Researcher: The target is the phage head closure protein from Staphylococcaceae, possibly one domain of it, and the binder is an 80-residue minibinder. How does the starting design sit?
Target: MAYHFNTRIEIIEERESEGPEAGGTEQVVIAKPWADIKTMKGTEYDLWQLTANEQPIRFIIRYRKGINTTMEIRYDNKTYNIKSVANDDGKNETITLFASTVQ
Starting binder: MTEEEAILIMDDIFDAFLKAEGIDPSDADLMVFDPNEPEGENGPFVVKFKDEETIERFKAFFKENYGKVELPIAYRLLPQ

Co-folded model of the target and the binder:
């Protein structure tokens, strides 16, 4: 399957702020990979038990360590929660990030 | 320099080089491995381009723009 890694995204993590407001959080950028972005089909909504107001997207990137489901993706002025991370075919070549946001 | 900082620098250098050379991001790879993985033993950063001439231009670009930074980078050719 050929991919087009033509969109730059940001992978972020929410971390507790040490600033003057104790208990606050800040977004920390972890990585800025190039991604191929695939919208999900209606049958995939059922698999992930998404509601009609959730917007799922798959982000495919070149392999890298250290991405997990506690992280988020910033893309097109929206923030998506990473639902799962898959090492495609276990080959350390591409990673599929299944993510969603509520619109 | 922390690993997190190095990853972001590599992401930025890679993007800047692609733009400067007019290289389609699908025609190059930047991958990040754990040093314990076989692919990462010569450096966690693996950078791939279509030919050795492009690799040499990237090395020159990196030296010129980030010459004070030492990063463990392995260079490879994309499959033909």
């Amino acid at each position: 399957m050929a991919y087009h890694f033509n969109t730059r995204i940001e992978i972020i993590e929410e971390r507790e702020s040490e600033g003057p407001e104790a208990g606050g959080t800040e977004q920390v950028v972890i990585a800025k990979p190039w991604a191929d972005i695939k919208t999900m089909k209606g049958t995939e909504y059922d698999l992930w038990q998404l509601t009609a107001n959730e917007q799922p997207i798959r982000f495919i990137i070149r392999y890298r360590k250290g991405i997990n489901t506690t992280m988020e993706i910033r893309y097109d002025n929206k923030t998506y929660n990473i639902k799962s991370v898959a090492n495609d075919d276990g080959k350390n070549e591409t990673i599929t990030l299944f993510a969603s946001t509520v619109q | 320099m922390t690993e997190e900082e190095a990853i972001l620098i590599m992401d930025d250098i890679f993007d800047a080089f692609l733009k400067a050379e007019g290289i389609d991001p699908s025609d190059a790879d930047l991958m990040v491995f754990d040093p314990n993985e076989p692919e990462g033993e010569n450096g966690p950063f693996v950078v791939k381009f279509k030919d050795e001439e492009t690799i040499e231009r990237f090395k020159a670009f990196f030296k010129e723009n980030y010459g004070k930074v030492e990063l463990p980078i392995a260079y490879r050719l994309l499959p033909q």

Modeller: First, a caution: every structure and every verdict on binding here is computed, not measured. In the model, the binder's first helix lies across a strongly basic face of the target. Binder Glu3, Glu4, Asp11, Asp12 and Asp15 pair with target Lys65, Arg15, Arg64, Arg8 and Lys32, while binder Leu8 and Phe14 supply greasy contact, Leu8 on target Val29 to Lys32 and Phe14 on target Trp34. After the helix, binder Ser26 hydrogen-bonds to the backbone of target Phe5. A short strand follows, in which binder Val32 pairs backbone to backbone with target Tyr63 and Lys65.

Researcher: Take that strand first. What does Met31Phe do?

Modeller: This mutant is predicted to bind better, and it becomes the incumbent. Binder Met31 packs on target Tyr63 and Glu93; Phe31 keeps both and adds target Arg62. A broad aromatic ring probably suits this mix of tyrosine and arginine better than a flexible thioether chain.

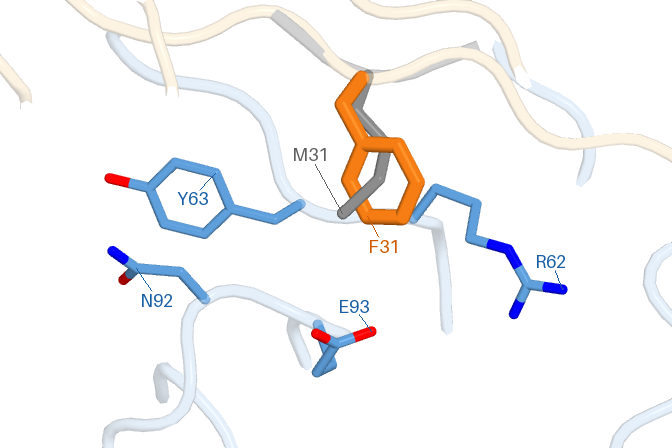
Close-up of Met31Phe with target Arg62, Tyr63, Asn92 and Glu93 (old side chain gray, new one orange, target residues blue). The close-ups each come from a single predicted structure, whose polar contacts are dashed; a bond that most other predictions lack is treated as absent in the text.

Researcher: Now the loop before the strand: Ser26Thr, which adds just one methyl group.

Modeller: It is strongly disfavored by the calculation, so the incumbent stays. Binder Ser26 uses its side chain to hydrogen-bond to the backbone of target Phe5. With Thr26 the model finds no dependable placement for the binder. Threonine keeps the hydroxyl, so lost polarity is not the answer; the extra bulk may be.

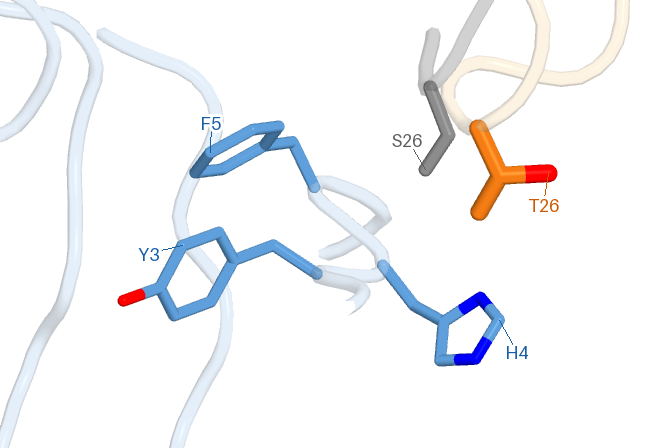
Close-up of Ser26Thr with target Tyr3, His4 and Phe5.

Researcher: What about Val32Lys plus Glu39Gln, one change in the strand and one in a later loop?

Modeller: Predicted binding is far weaker, and the incumbent is kept. Binder Val32 packs on target Arg64 besides its backbone pairing, and binder Glu39 hydrogen-bonds to target Asn92. The mutant has no trustworthy pose. A lysine set among target Arg64 and Lys65 should meet charge repulsion, which is a likely reason, though the pair of changes leaves the blame unassigned.

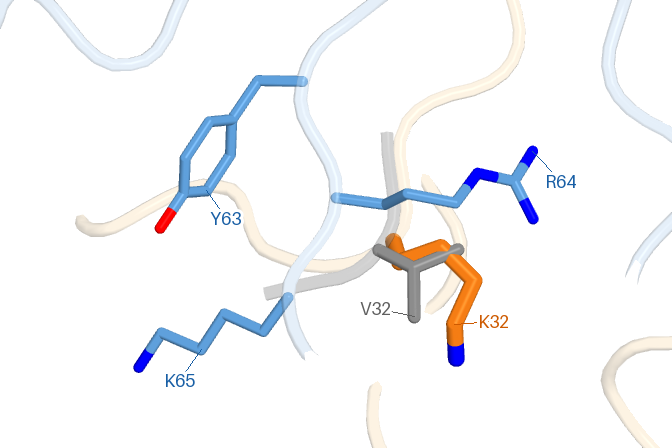
Close-up of Val32Lys with target Tyr63, Arg64 and Lys65.

Researcher: And Leu8Asn, in the middle of the helix?

Modeller: That one is expected to be a much weaker binder, so nothing is carried forward. Binder Leu8 rests on target Val29, Ile30, Ala31 and Lys32; with Asn8 the predicted complex is no longer reliable. Asparagine is polar and smaller, probably a poor match for such a greasy patch.

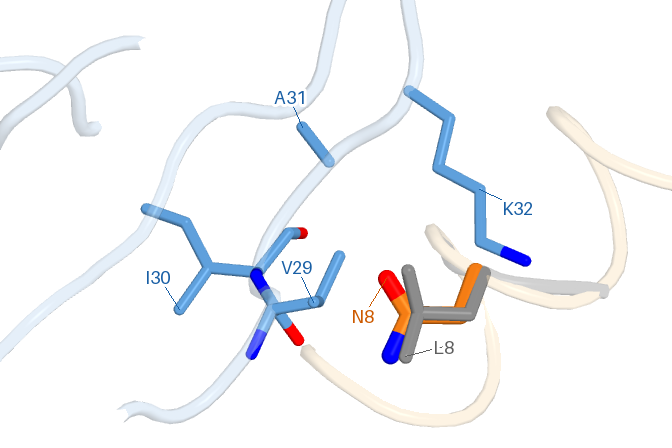
Close-up of Leu8Asn, laid onto the earlier design's pose, with target Val29, Ile30, Ala31 and Lys32.

Researcher: Next, Ile7Thr plus Asp29Ala: one on the helix, one at the start of the strand.

Modeller: The calculation favors this mutant, and it becomes the new incumbent, with Phe31 retained. Binder residue 7 has only marginal contact with target Ile30 and Arg64 before and after. Asp29 gives up a salt bridge with target Arg62, though Ala29 still packs there, and the backbone of neighboring Ala28 hydrogen-bonds to Arg62. Losing a charge pair would not suggest a gain; the contacts don't settle why it comes, or which change brings it.

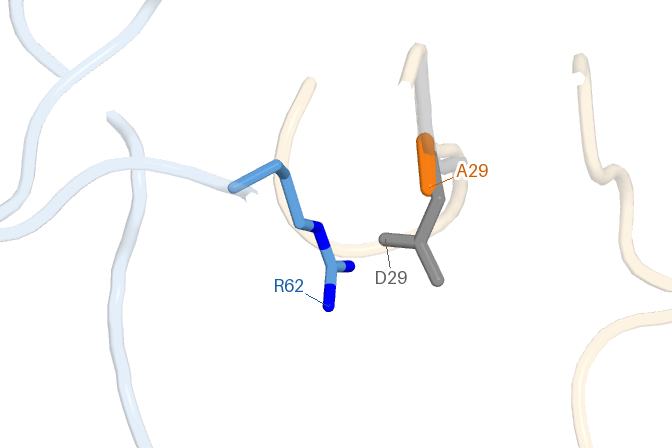
Close-up of Asp29Ala with target Arg62.

Researcher: Does Asp34Pro plus Glu39Gln, both in loops, add anything?

Modeller: The pair is predicted to be neutral, so the incumbent stands. Binder Asp34 hardly meets target Lys65, whereas Pro34 packs against it. Gln39 keeps the hydrogen bond to target Asn92 and gains one to the backbone of Lys91. Perhaps a negative charge matters little at these two positions. Since Gln39 is tolerated here, suspicion for the earlier double mutant shifts toward Val32Lys.

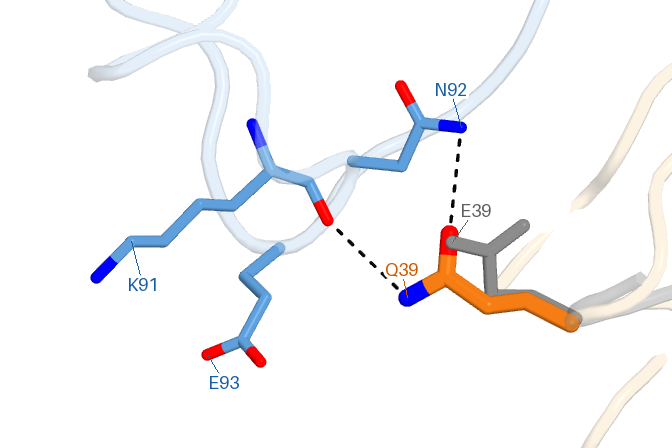
Close-up of Glu39Gln with target Lys91, Asn92 and Glu93.

Researcher: Position 29 is now alanine. How does Ala29Ser fare?

Modeller: Much worse, by prediction; the alanine stays. Binder Ala29 packs on target Arg62, while Ser29 hydrogen-bonds to target Glu93 in a different overall pose. The new polar group may favor that other arrangement, and one added hydrogen bond doesn't make up for it.

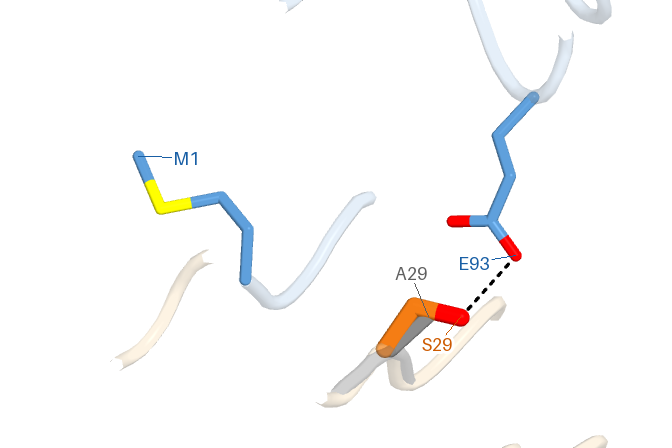
Close-up of Ala29Ser, the old binder laid onto the new pose, with target Met1 and Glu93.

Researcher: Back on the helix, can Glu4Thr plus Asp15Ala remove two acids at once?

Modeller: Predicted binding is about unchanged, and the incumbent is kept. Binder Glu4 loses its salt bridge with target Arg15, but Thr4 packs on target Ile30. Asp15 loses its salt bridge with target Arg8, but Ala15 still packs there and also reaches Trp34. The new packing plausibly offsets the lost charge pairs, taken together.

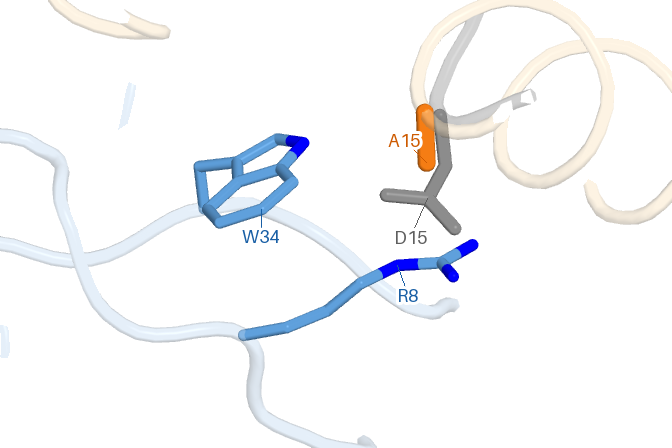
Close-up of Asp15Ala with target Arg8 and Trp34.

Researcher: Then Asp12Ala, another acid on that helix?

Modeller: Here the mutant is predicted to be strongly deleterious, and Asp12 remains. It bridges two target residues, Arg8 and Lys32, and without it no convincing pose emerges. Alanine carries no charge to answer those two bases, which is the likely problem.

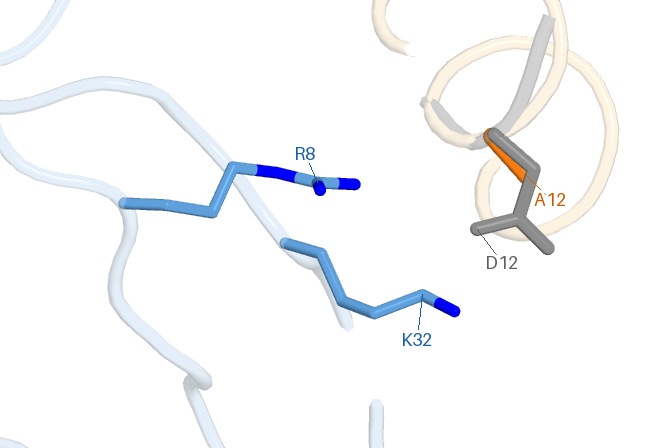
Close-up of Asp12Ala, laid onto the earlier design's pose, with target Arg8 and Lys32.

Researcher: Ala28Glu puts an acid in the loop beside the strand. With so many bases around, does it help?

Modeller: No, it is heavily disfavored by the calculation, and the incumbent holds. Binder Ala28 hydrogen-bonds to target Arg62 through its backbone, and the Glu28 mutant has no pose worth trusting. A favorable charge evidently isn't enough; the larger side chain may disturb a tight spot.

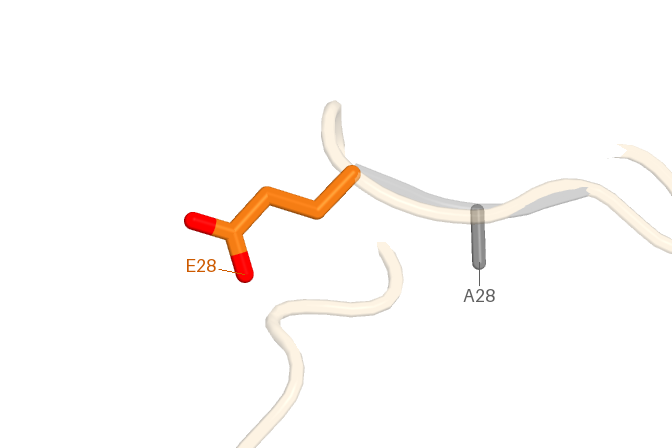
Close-up of Ala28Glu, laid onto the earlier design's pose, with no target residue near enough to be drawn.

Researcher: Try a greasy residue there instead: Ala28Leu plus Glu39Ala.

Modeller: This double mutant is also expected to be a far weaker binder, so it is dropped. Leu28 only grazes target Arg62, and the backbone hydrogen bond is gone. Ala39 has no lasting contact, where Glu39 had target Asn92. Further off, binder Glu3 loses target Lys65, and Leu18 replaces Phe14 on target Trp34. Size at position 28 is again a plausible cause, but the changes aren't separated.

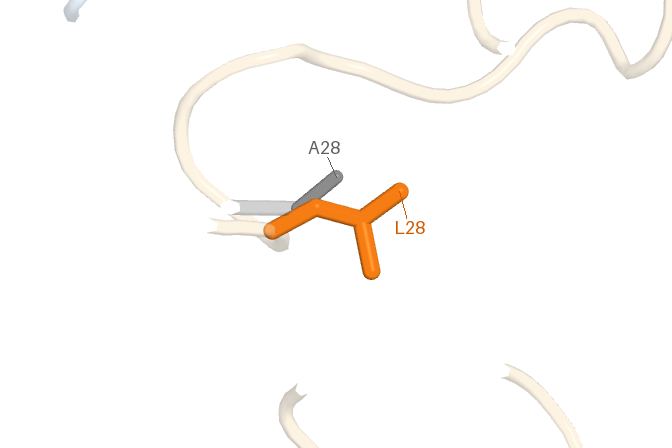
Close-up of Ala28Leu, with no target residue near enough to be drawn.

Researcher: What of Ser26Met, a long apolar chain at the loop serine?

Modeller: It is predicted to bind worse, though the drop is less severe than with Thr26. Ser26 stays in the incumbent. Met26 packs on target His4 but cannot make the side-chain hydrogen bond to the backbone of Phe5, and that loss probably outweighs the packing.

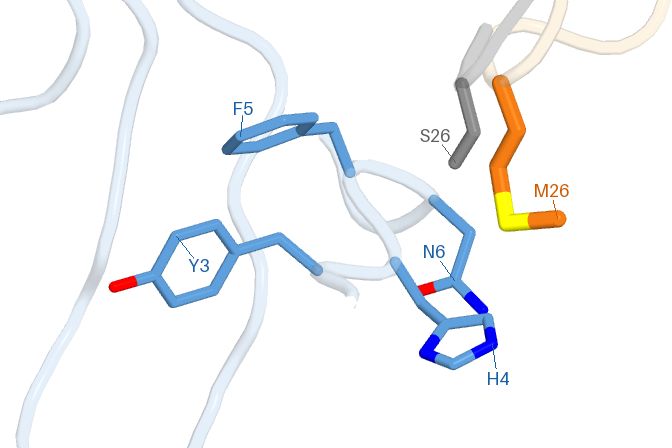
Close-up of Ser26Met with target Tyr3, His4, Phe5 and Asn6.

Researcher: Glu3Gln plus Asp34Trp: a neutral residue early in the helix, and a large aromatic in the loop?

Modeller: Predicted binding is much weaker, and neither change is kept. Gln3 has no stable contact, whereas Glu3 pairs with target Lys65; glutamine lacks the charge for that. Trp34 packs on target Asn6 and Trp34, and its backbone pairs with Phe5, but in a different pose. New contacts there don't rescue the prediction, and the two changes can't be told apart.

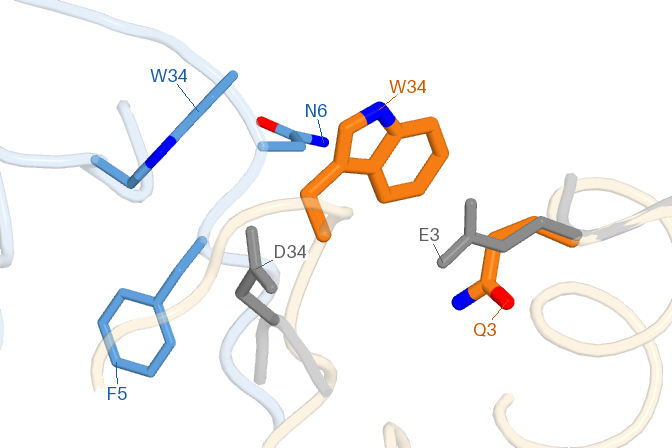
Close-up of Asp34Trp and Glu3Gln, the old binder laid onto the new pose, with target Phe5, Asn6 and Trp34.

Researcher: And Asp11Asn plus Phe31Ile, helix and strand together?

Modeller: The calculation comes down firmly against it, so Asp11 and Phe31 stay. Asp11 has a salt bridge with target Arg64 and hydrogen bonds to Arg8 and Lys32; Phe31 packs on Arg62, Tyr63 and Glu93. The mutant yields no reliable pose. Asparagine lacks the charge and isoleucine the ring, so either could be to blame.

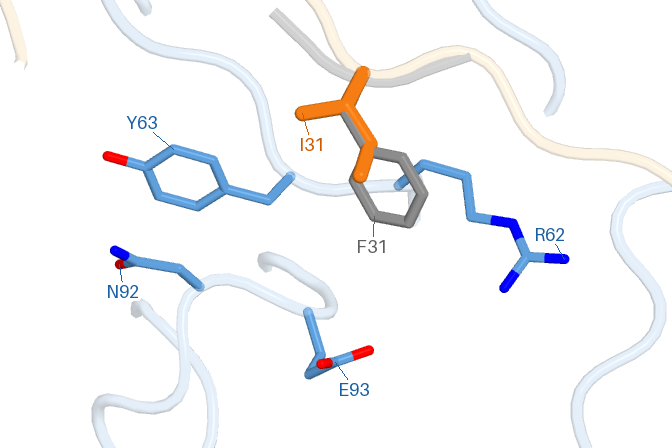
Close-up of Phe31Ile, laid onto the earlier design's pose, with target Arg62, Tyr63, Asn92 and Glu93.

Researcher: Does Leu8Phe plus Ala28Arg do better, with a bigger greasy group and a base?

Modeller: It is predicted to be severely deleterious, and the incumbent survives. Phe8 still packs on target Ile30 and Ala31, but the pose shifts, and binder Glu4 loses its salt bridge with target Arg15. Arg28 finds no steady partner, and the backbone bond to Arg62 disappears. Another base beside Arg62 is unlikely to help, though Phe8 may share the fault.

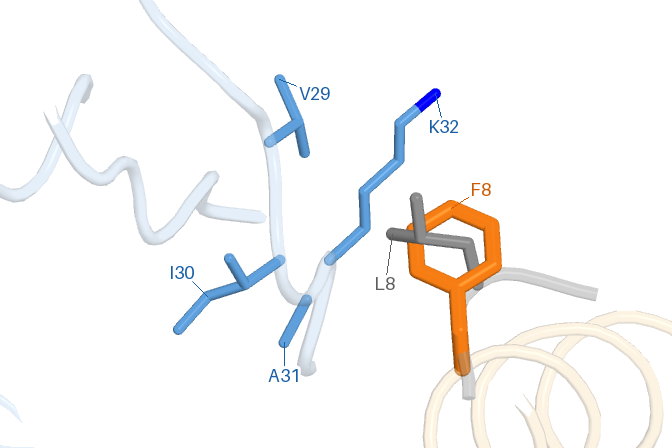
Close-up of Leu8Phe with target Val29, Ile30, Ala31 and Lys32.

Researcher: Lastly, Glu39Asp, which only shortens an acid?

Modeller: It makes no real difference to predicted binding, so Glu39 stays. Asp39 keeps the hydrogen bond to target Asn92 but loses the packing on it. That packing seems to count for little.

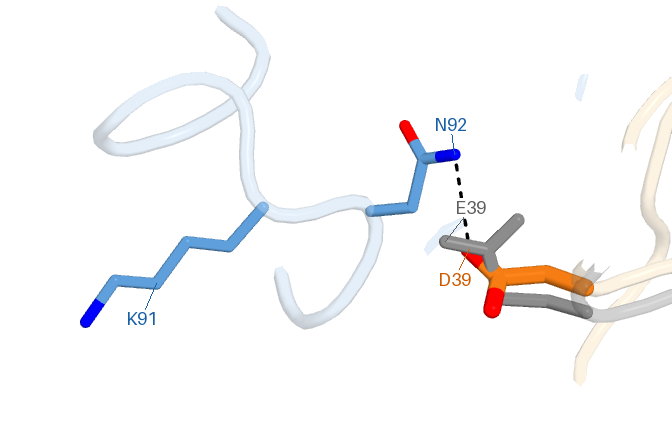
Close-up of Glu39Asp with target Lys91 and Asn92.

Researcher: So which design comes out on top?

Modeller: The one carrying Met31Phe, Ile7Thr and Asp29Ala, which is predicted to bind better than the start.
Final binder: MTEEEATLIMDDIFDAFLKAEGIDPSDAALFVFDPNEPEGENGPFVVKFKDEETIERFKAFFKENYGKVELPIAYRLLPQ

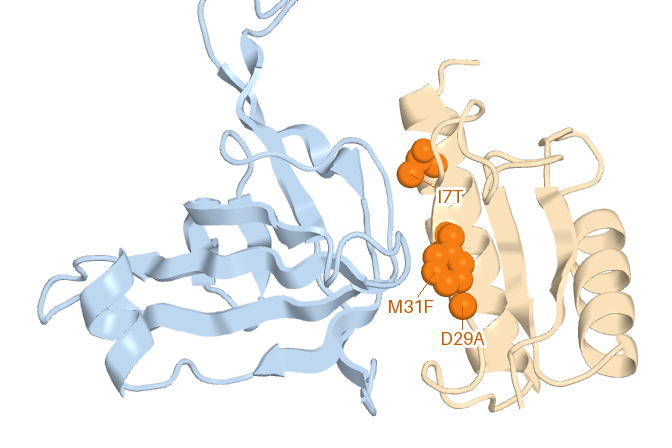
The whole final complex, target pale blue and binder pale orange, with the side chains that differ from the start as orange spheres.

Researcher: What, then, does this target want from a binder?

Modeller: The predictions favor an acidic helix with a greasy center. Asp12 is the clearest need, facing target Arg8 and Lys32; Asp11 and Glu3 look useful, but were only tested alongside other changes. Glu4 and Asp15 can be replaced together by small residues that still pack. Position 8 wants an apolar side chain: asparagine fails, and leucine is the safe choice, since phenylalanine was tried only with Ala28Arg.

In the loop, keep Ser26 for its bond to the backbone of Phe5, and keep Ala28 small, as every larger replacement fares badly, two of them in company. In the strand, favor an aromatic at 31 over methionine, and alanine over serine at 29; the benefit of replacing Asp29 itself is still tied to Ile7Thr. Keep Val32, and be wary of adding a base among the target's arginines and lysines. Position 39 is forgiving: aspartate is neutral there, as is glutamine alongside Asp34Pro. Above all, avoid trading an established contact for a new one that comes with a different pose.